Side-chain replacements in a minibinder against a PIN family toxin

The target is a putative PIN family toxin component of a bacterial toxin-antitoxin system.

Target sequence: MPKQKPSKVIIDTNLWISFLIGKELQNLKDLIVTEKIQLISTEQLISELRIVVNRPKLQKYFDKEKVTELISLLNIVSEKVKIKKIESICRDPKDDFLLALSKQSKANYLVTGDKDLLEIKIYGRTEIITVKKFIVKIN

Starting binder sequence: MSEVERALRIFVRAIARLMKRFERKAREKGGSYSEALREFRREAGEALYVFGRAAYKRLSRKVRRLFVELYEAIMFGDDDAREKFEELRREV

This is the structural model for those sequences.
């Protein structure tokens, strides 16, 4: 099989909960290990994910210790990007952060459930898509 | 020898020592297997994380895959950690 560069992917923090609870987690791990995708992260996104998974309301849905180690593994395997400049484009500053990350990382995909981001459709080279569309496109 | 190759050798030696200690403690009569495993995972987990954060992207594709498999065997218990470790060691 000819060698192909992995698609650079940003996954919105809110979607990580769905991945951690749902069936997509193993599929995502396979995509990373086979280098079909390269996850893009920042210290901020990793920190936010650690906070979210420690919320008491969520502890009944997953094994906290396994999820914490999974986040550590994801932090090891992801490409870390420092955001230098954030432009004020959206109402929600988090959306501006994700757009800035997309631009500076040259991400191919930003995977999100946020309707405001999805309405943009394409930002620079980045396609903004749902999880369902992402799974279809990358498989 | 490159910096990443040296780091990999140091990492492999660290895991070898920790795994040998864990195996010894796990066999001790009257000892607690779960306590030995917890101590092993704490120490090995630190070594895995420090090495991985520093070196993962500079490893070959094969070694990256073996590292992830070893990480999962040690921290999640899905596979035989000794077997996965020996696979990685053969690449050093």
């Amino acid at each position: 099989m000819p060698k192909q560069k992995p698609s650079k992917v940003i996954i919105d923090t809110n979607l990580w909960i769905s991945f951690l609870i749902g069936k997509e987690l193993q599929n995502l791990k396979d995509l990373i290990v086979t280098e079909k995708i390269q996850l893009i992260s920042t210290e901020q996104l990793i920190s936010e994910l650690r906070i979210v998974v420690n919320r008491p309301k969520l502890q009944k849905y997953f094994d906290k210790e396994k999820v914490t180690e999974l986040i550590s593994l994801l932090n090891i395997v992801s490409e870390k990007v420092k955001i230098k400049k954030i432009e004020s484009i959206c109402r929600d500053p988090k959306d501006d952060f994700l757009l800035a990350l997309s631009k500076q990382s040259k991400a191919n995909y930003l995977v999100t459930g946020d309707k405001d981001l999805l309405e943009i459709k394409i930002y620079g080279r980045t396609e903004i898509i749902t999880v369902k569309k992402f799974i279809v496109k990358i498989n | 020898m490159s910096e990443v190759e040296r780091a990999l050798r140091i990492f492999v030696r660290a895991i070898a020592r920790l795994m040998k200690r864990f195996e010894r403690k796990a066999r001790e009569k009257g000892g607690s297997y779960s306590e030995a495993l917890r101590e092993f995972r704490r120490e090995a987990g630190e070594a895995l994380y420090v090495f991985g954060r520093a070196a993962y992207k500079r490893l070959s594709r094969k070694v990256r895959r073996l590292f992830v498999e070893l990480y999962e065997a040690i921290m999640f218990g899905d596979d035989d950690a000794r077997e996965k470790f020996e696979e990685l060691r053969r690449e050093v």

All structures and changes in binding described here come from computation, not from measurement.

1. What does Val68Leu, in the binder's third helix, do to the starting design? Prediction: It is harmful, so the starting design remains the baseline. Valine rests against the target's Val33, whereas the leucine variant cannot be placed reliably on the target. The longer side chain may fit this spot less well.

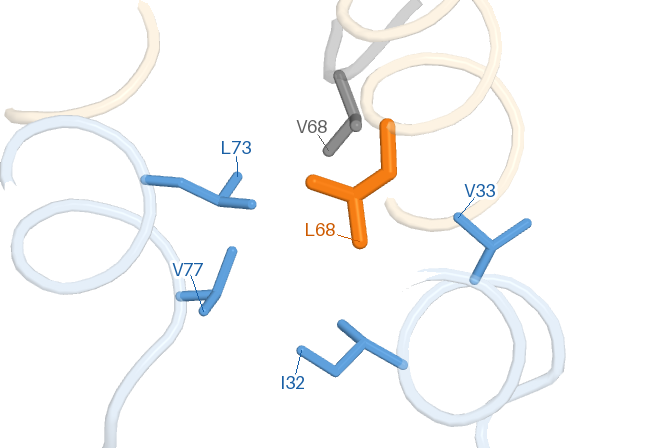
Val68Leu near the target's Ile32, Val33, Leu73 and Val77, with the old side chain gray, the new one orange and target residues blue. Each close-up shows one of several predicted models, with close polar atoms joined by dashes; the text follows the consensus of the predictions, so the two can differ.

2. How does Leu48Ile, in the binder's second helix, fare? Prediction: It scores far below the baseline and is dropped. Leu48 only grazes the target's Ile76, so contacts do little to explain why the modelled complex becomes uncertain. Leucine's shape may matter to the binder's own packing.

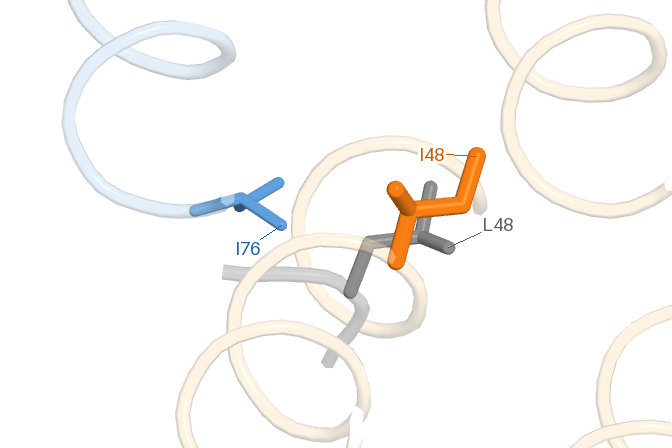
Leu48Ile beside the target's Ile76.

3. What follows from Arg53Met, in the second helix? Prediction: The replacement is helpful, and this variant becomes the baseline. Arginine forms a salt bridge with the target's Glu43 but also lies near its positively charged Lys80. Methionine keeps the packing on the target's Asn75 and Ile76 without a charge, and relief from repulsion may outweigh the lost bridge.

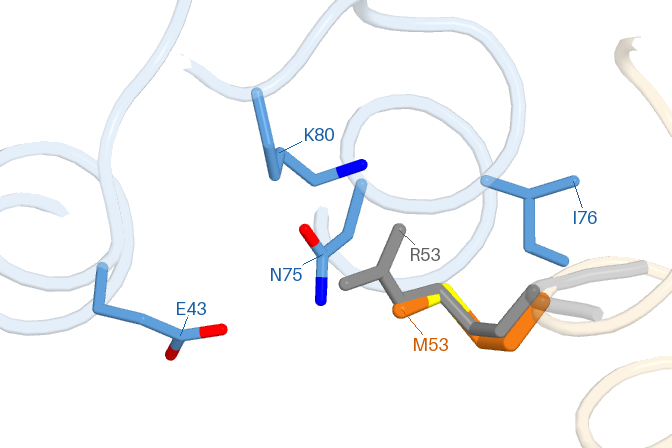
Arg53Met with the target's Glu43, Asn75, Ile76 and Lys80.

4. What happens with Arg65Gln and Met75Gln in the third helix, plus Asp78Ser in the following loop? Prediction: By the model, this variant is far less likely to bind, and it is set aside. In the baseline, Arg65 leans on the target's Val33, Met75 lies against its Glu69, and Asp78 has no steady partner. The variant has no dependable placement, and no single replacement can be blamed.

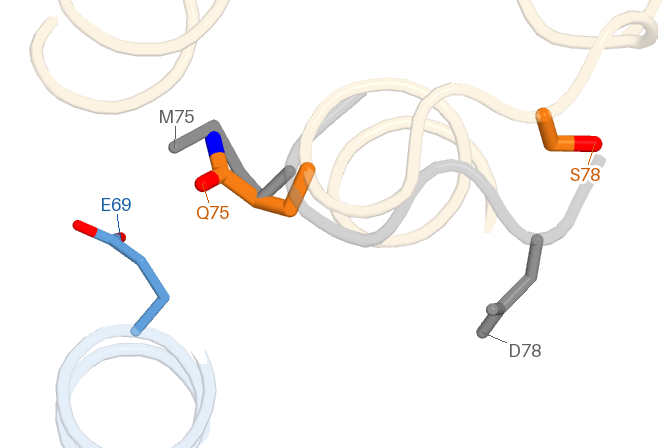
Met75Gln and Asp78Ser, overlaid on the baseline's pose, with the target's Glu69.

5. How do Tyr56Glu and Lys57Met, both in the second helix, compare with the baseline? Prediction: The pair is very harmful and is discarded. Tyr56 covers the target's Ile76 and Val77, while Lys57 only brushes its Gln38 and Val77. No clear binding arrangement emerges for the variant. A charge facing that hydrophobic patch is a plausible cause, though its effect is not isolated.

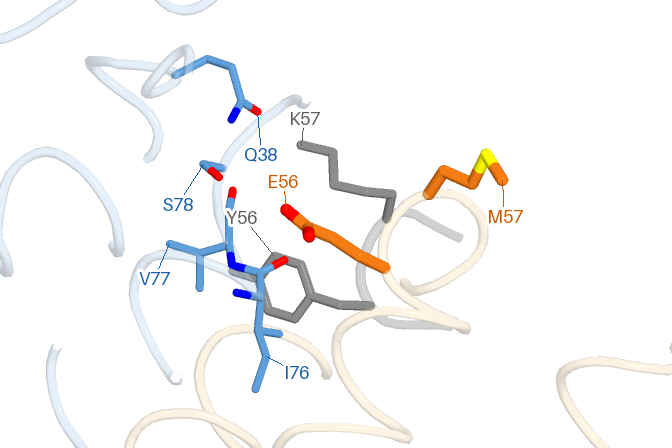
Tyr56Glu and Lys57Met, overlaid on the baseline's pose, with the target's Gln38, Ile76, Val77 and Ser78.

6. What does Val68Leu do now that the binder carries Met53? Prediction: It scores below the baseline and is not kept. Here valine and leucine both make only glancing contact with the target's Val33, Leu73 and Val77. The extra bulk adds no packing, but the contacts do not explain the decline.

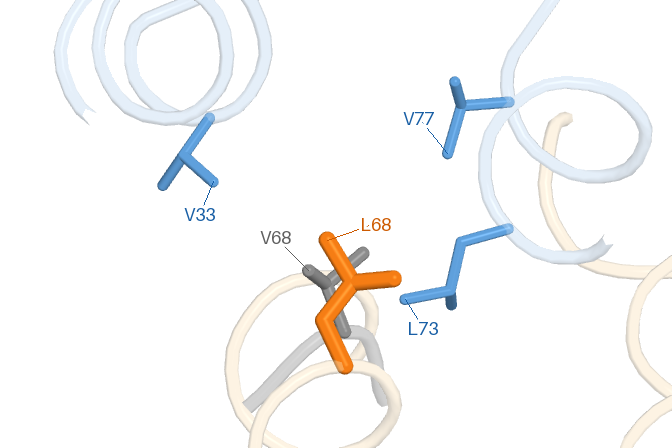
Val68Leu with the target's Val33, Leu73 and Val77.

7. What is the effect of Phe67Ala, in the third helix? Prediction: The variant is much less likely to bind, by the model, and the baseline stands. The phenylalanine ring presses on the target's Ile76, and with alanine the binder's position is uncertain. A methyl group probably leaves too much of the ring's space empty.

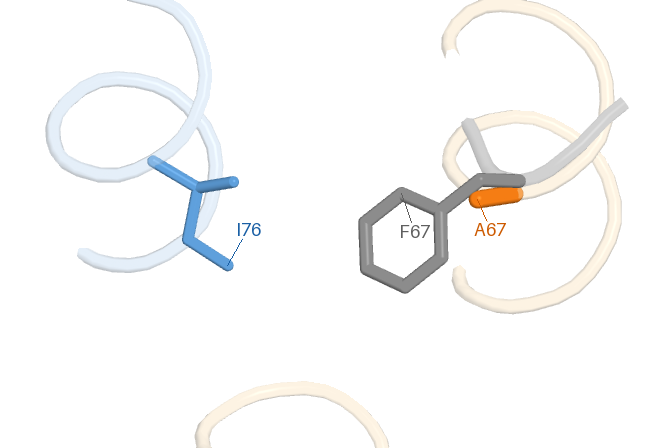
Phe67Ala, overlaid on the baseline's pose, beside the target's Ile76.

8. How do Arg65Gln and Tyr71Phe fare together in the third helix? Prediction: They are very harmful and are left behind. Arg65 touches the target's Val33, while Tyr71 packs against its Leu73 and Ile76 and hydrogen bonds to its Glu69, backbone included. The variant yields no trustworthy complex. Losing the tyrosine hydroxyl may matter in this setting, but two residues change at once.

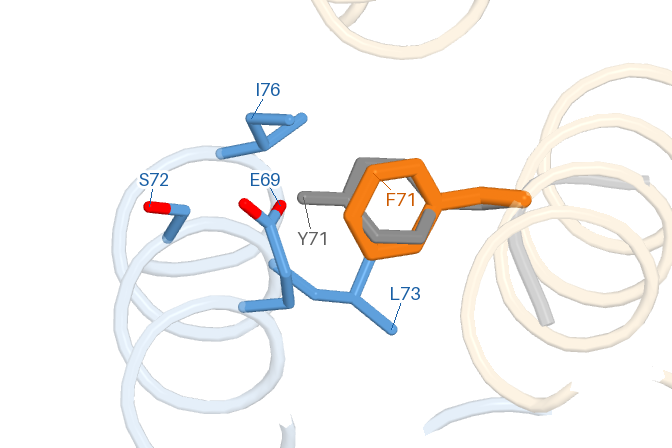
Tyr71Phe, overlaid on the baseline's pose, with the target's Glu69, Ser72, Leu73 and Ile76.

9. What comes of Phe76Gly, at the end of the third helix? Prediction: It scores far below the baseline, which stays in place. Phenylalanine lies across the target's Lys66, Glu69 and Leu70, whereas glycine scarcely reaches Glu69. Despite some new packing elsewhere, the binder's Arg61 and Tyr71 each lose a hydrogen bond. The ring probably anchors this end of the helix.

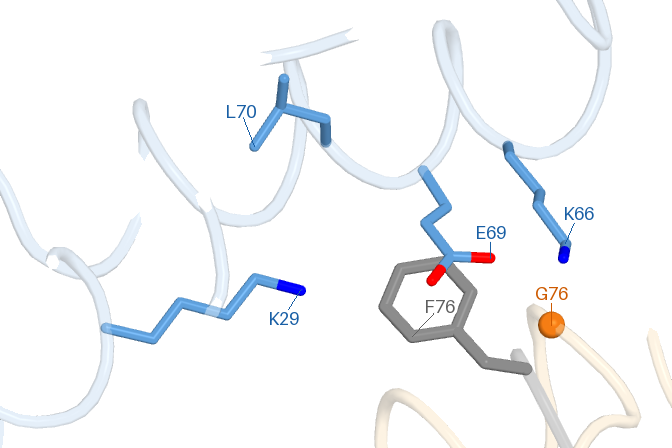
Phe76Gly with the target's Lys29, Lys66, Glu69 and Leu70.

10. What about Phe67Met with Phe76Tyr? Prediction: By the model, binding is far less likely, so neither is kept. The original rings meet the target's Ile76 and its Lys66, Glu69 and Leu70, respectively, and the variant finds no convincing position. Either the flexible methionine or the added hydroxyl could be responsible.

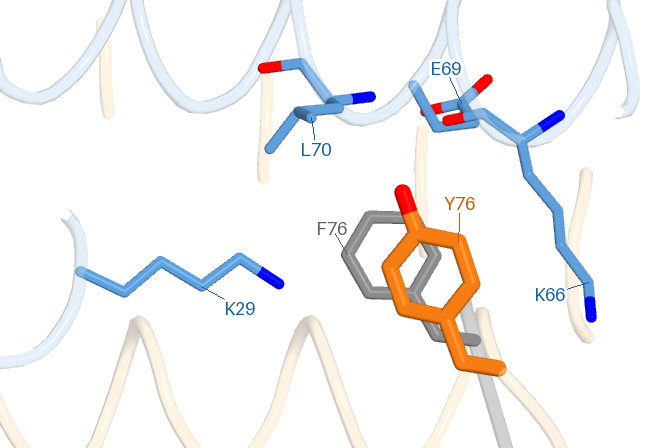
Phe76Tyr, overlaid on the baseline's pose, with the target's Lys29, Lys66, Glu69 and Leu70.

11. How does Phe67Leu fare on its own? Prediction: It is very harmful and is dropped. Leucine is hydrophobic like the ring that meets the target's Ile76, yet the modelled docking becomes unreliable. Taken with the alanine result, this suggests that the position needs phenylalanine's size or flat shape.

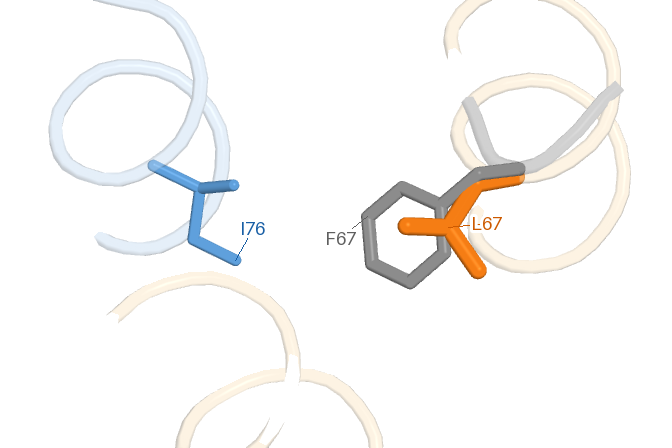
Phe67Leu, overlaid on the baseline's pose, beside the target's Ile76.

12. What happens with Tyr49His and Met53Trp in the second helix, plus Glu72Trp in the third? Prediction: The variant scores above the baseline and takes its place. Binder position 72 trades a salt bridge with the target's Lys29 for broad packing on Leu25, Leu28, Lys29 and Leu73, while the binder's Asp79 takes over the bridge. His49 keeps tyrosine's contact with the target's Ser72, gives up Asn75 and Ile76, and hydrogen bonds to Glu69. Trp53 only skims the target's Ile76, and the binder's Arg61, Arg64 and Phe67 lose contacts. Covering the leucines plausibly drives the gain, though no variant isolates it.

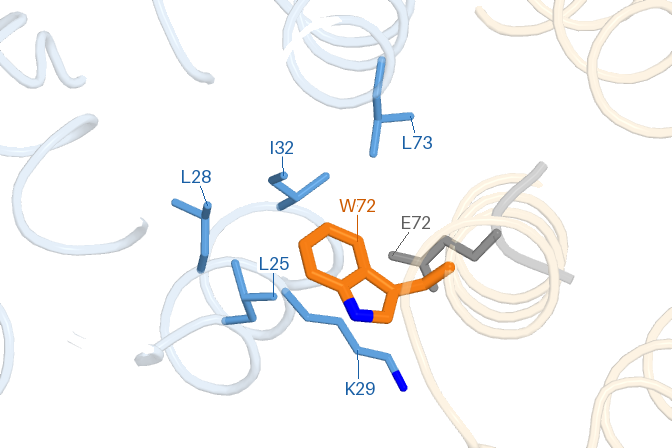
Glu72Trp with the target's Leu25, Leu28, Lys29, Ile32 and Leu73.

13. What do Arg65Gln, Tyr71Phe and Met75Gln do to this baseline? Prediction: Together they are very harmful, and none is carried forward. Gln65 adds a hydrogen bond to the target's Val33 backbone, and Gln75 meets its Glu69 as methionine does. Phe71 keeps its packing but cannot hydrogen bond to that glutamate. Despite polar gains elsewhere, the binder's His49 loses the target's Glu69 and Ser72, and Trp72 loses Leu28. Both variants containing Gln75 fare badly, which casts suspicion on it without proof.

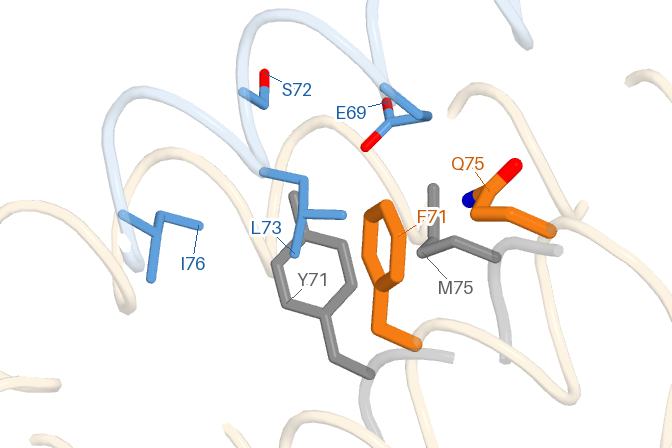
Tyr71Phe and Met75Gln with the target's Glu69, Ser72, Leu73 and Ile76.

14. What is the effect of Tyr71Trp? Prediction: It is harmless, scoring about level with the baseline, which is retained. Tryptophan preserves the hydrogen bond to the target's Glu69 and the packing on Glu69 and Leu73, and also reaches Ser72 and Ile76. The site seems to have room for a larger ring, but more contacts bring no clear benefit.

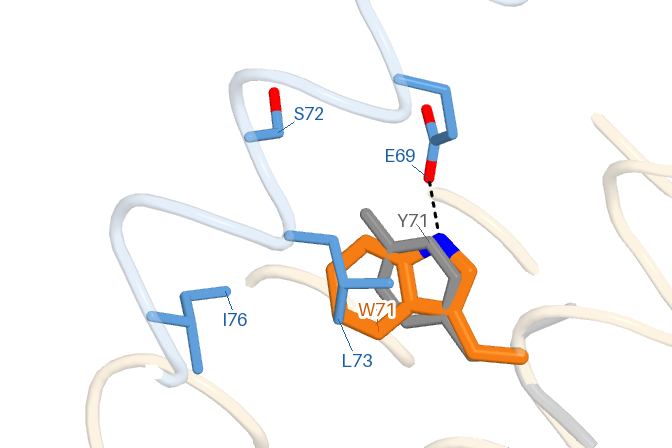
Tyr71Trp with the target's Glu69, Ser72, Leu73 and Ile76.

15. How does Leu48Gln fare? Prediction: This variant is far less likely to bind, by the model, and is discarded. Glutamine packs on the target's Ser72 and Ile76, where leucine has only a faint touch on Ile76, but the whole binder shifts. Its Arg41 and Phe51 gain contacts, while His49 and Lys57 lose hydrogen bonds. As with isoleucine, the result suggests that Leu48 helps maintain the binder's shape or seating.

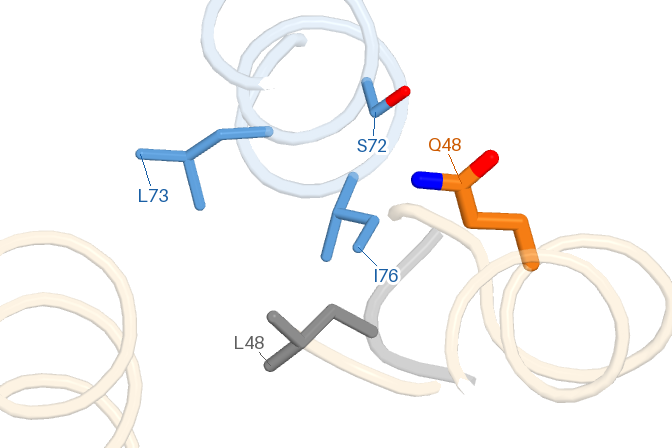
Leu48Gln, with the old binder overlaid on the new pose, near the target's Ser72, Leu73 and Ile76.

16. What follows from Arg65Gln, Trp72Phe and Asp78Ser? Prediction: The set is harmless but brings no advance, so the baseline holds. Phe72 keeps the target's Lys29 and Leu73 but loses Leu25 and Leu28. Gln65 hydrogen bonds to the target's Val33 backbone, and Ser78, replacing an aspartate with no steady partner, grazes its Gln26 and Lys29. Gains elsewhere, including the binder's Phe76 reaching the target's Leu25, may offset the smaller ring.

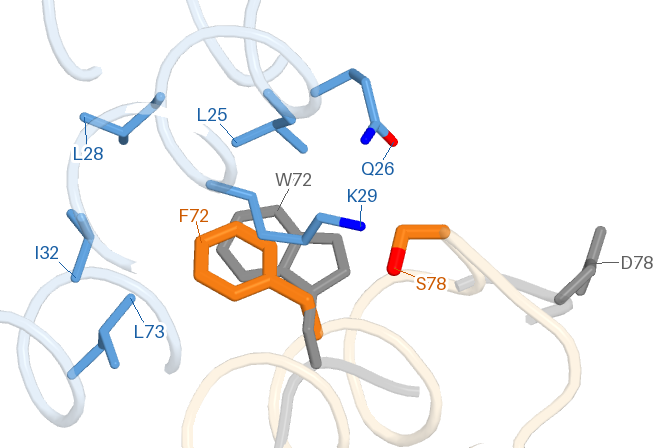
Trp72Phe and Asp78Ser with the target's Leu25, Gln26, Leu28, Lys29, Ile32 and Leu73.

17. How do Trp53Met and Tyr71Phe fare together? Prediction: They are helpful, and the variant becomes the baseline. Methionine restores the packing on the target's Asn75 and Ile76 that tryptophan lacks. Phe71 gives up the hydrogen bond to the target's Glu69 but adds Ile76 to its packing on Glu69 and Leu73. The binder's His49 now hydrogen bonds to the target's Ser72 instead of Glu69, and Arg61 and Arg64 regain their polar links. Better coverage of the target's Ile76 may explain the gain, but Tyr71Phe also appears in two poor variants, so its value seems to depend on context.

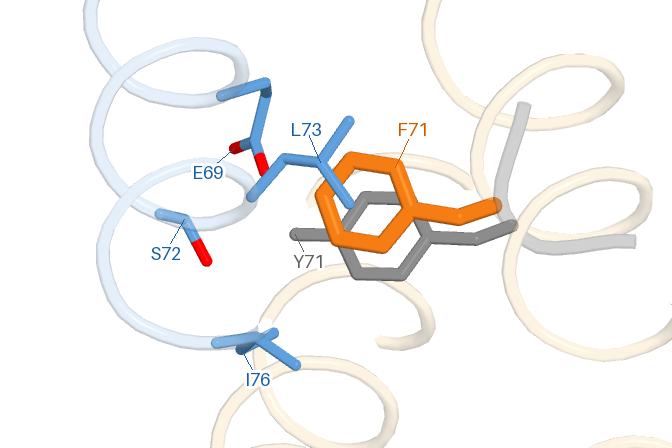
Tyr71Phe with the target's Glu69, Ser72, Leu73 and Ile76.

18. What do Ala14Glu, in the first helix, and Arg65Gln do? Prediction: The pair is harmless, scoring about even with the baseline, and is not adopted. Binder position 14 has no lasting target contact either way. Gln65 keeps arginine's packing on the target's Val33 and adds a backbone hydrogen bond, with no evident benefit. This suggests that Gln65 alone does not account for the earlier poor variants containing it.

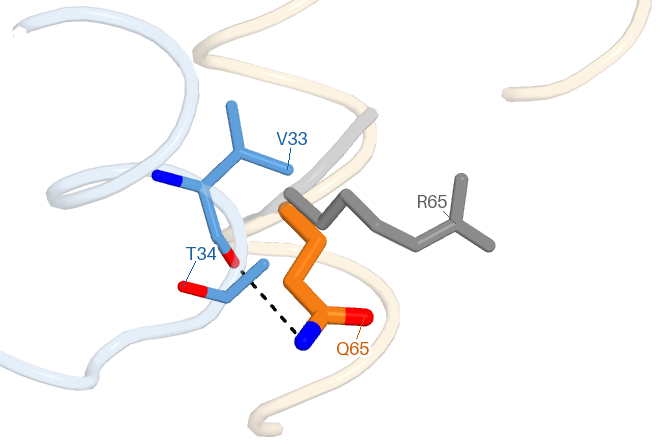
Arg65Gln with the target's Val33 and Thr34.

The best design is variant 17, which carries Tyr49His, Arg53Met, Tyr71Phe and Glu72Trp relative to the start. It scores far above the starting design, and its interface is predicted with confidence.

Final binder sequence: MSEVERALRIFVRAIARLMKRFERKAREKGGSYSEALREFRREAGEALHVFGMAAYKRLSRKVRRLFVELFWAIMFGDDDAREKFEELRREV

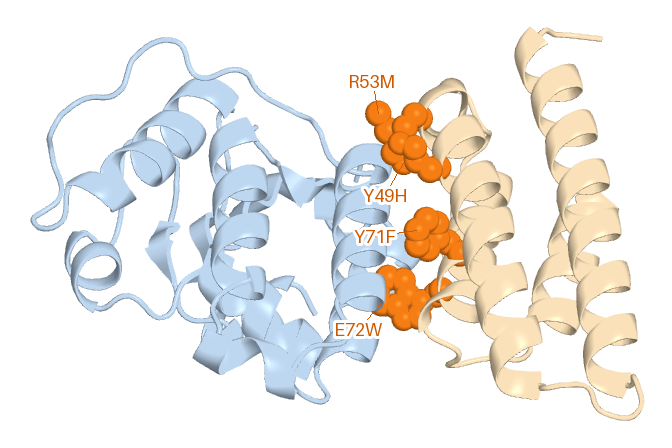
The final complex, with the target pale blue, the binder pale orange and side chains that differ from the start as orange spheres.

The predictions favor a binder that covers the target's exposed hydrophobic residues with well-fitted nonpolar side chains. The binder's Met53, Tyr56, Phe67 and Phe71 surround the target's Ile76, and its Val68 meets Ile32 and Val33. Position 71 accommodates different aromatic rings, depending on its neighbours. A large ring at binder position 72 suits the target's Leu25, Lys29 and Leu73, while the binder's Met75 and Phe76 lie over Glu69, with the ring extending to Lys66 and Leu70.

Polar contacts border this core. The binder's His49 and Lys57 hydrogen bond to the target's Ser72 and Ser78 backbone, respectively. Its Arg61 and Arg64 pair with the target's Glu35, and its Asp78 and Asp79 with Lys29. Binder position 65 tolerates arginine or glutamine.

The predictions argue against shrinking the binder's Phe67 or Phe76, enlarging Val68 to leucine, replacing Leu48 with isoleucine or glutamine, and keeping arginine at position 53 near the target's Lys80. Glutamate at binder position 56 and glutamine at 75 are also suspect, though they appear only in combinations. Extra contacts alone do not ensure a better predicted binder.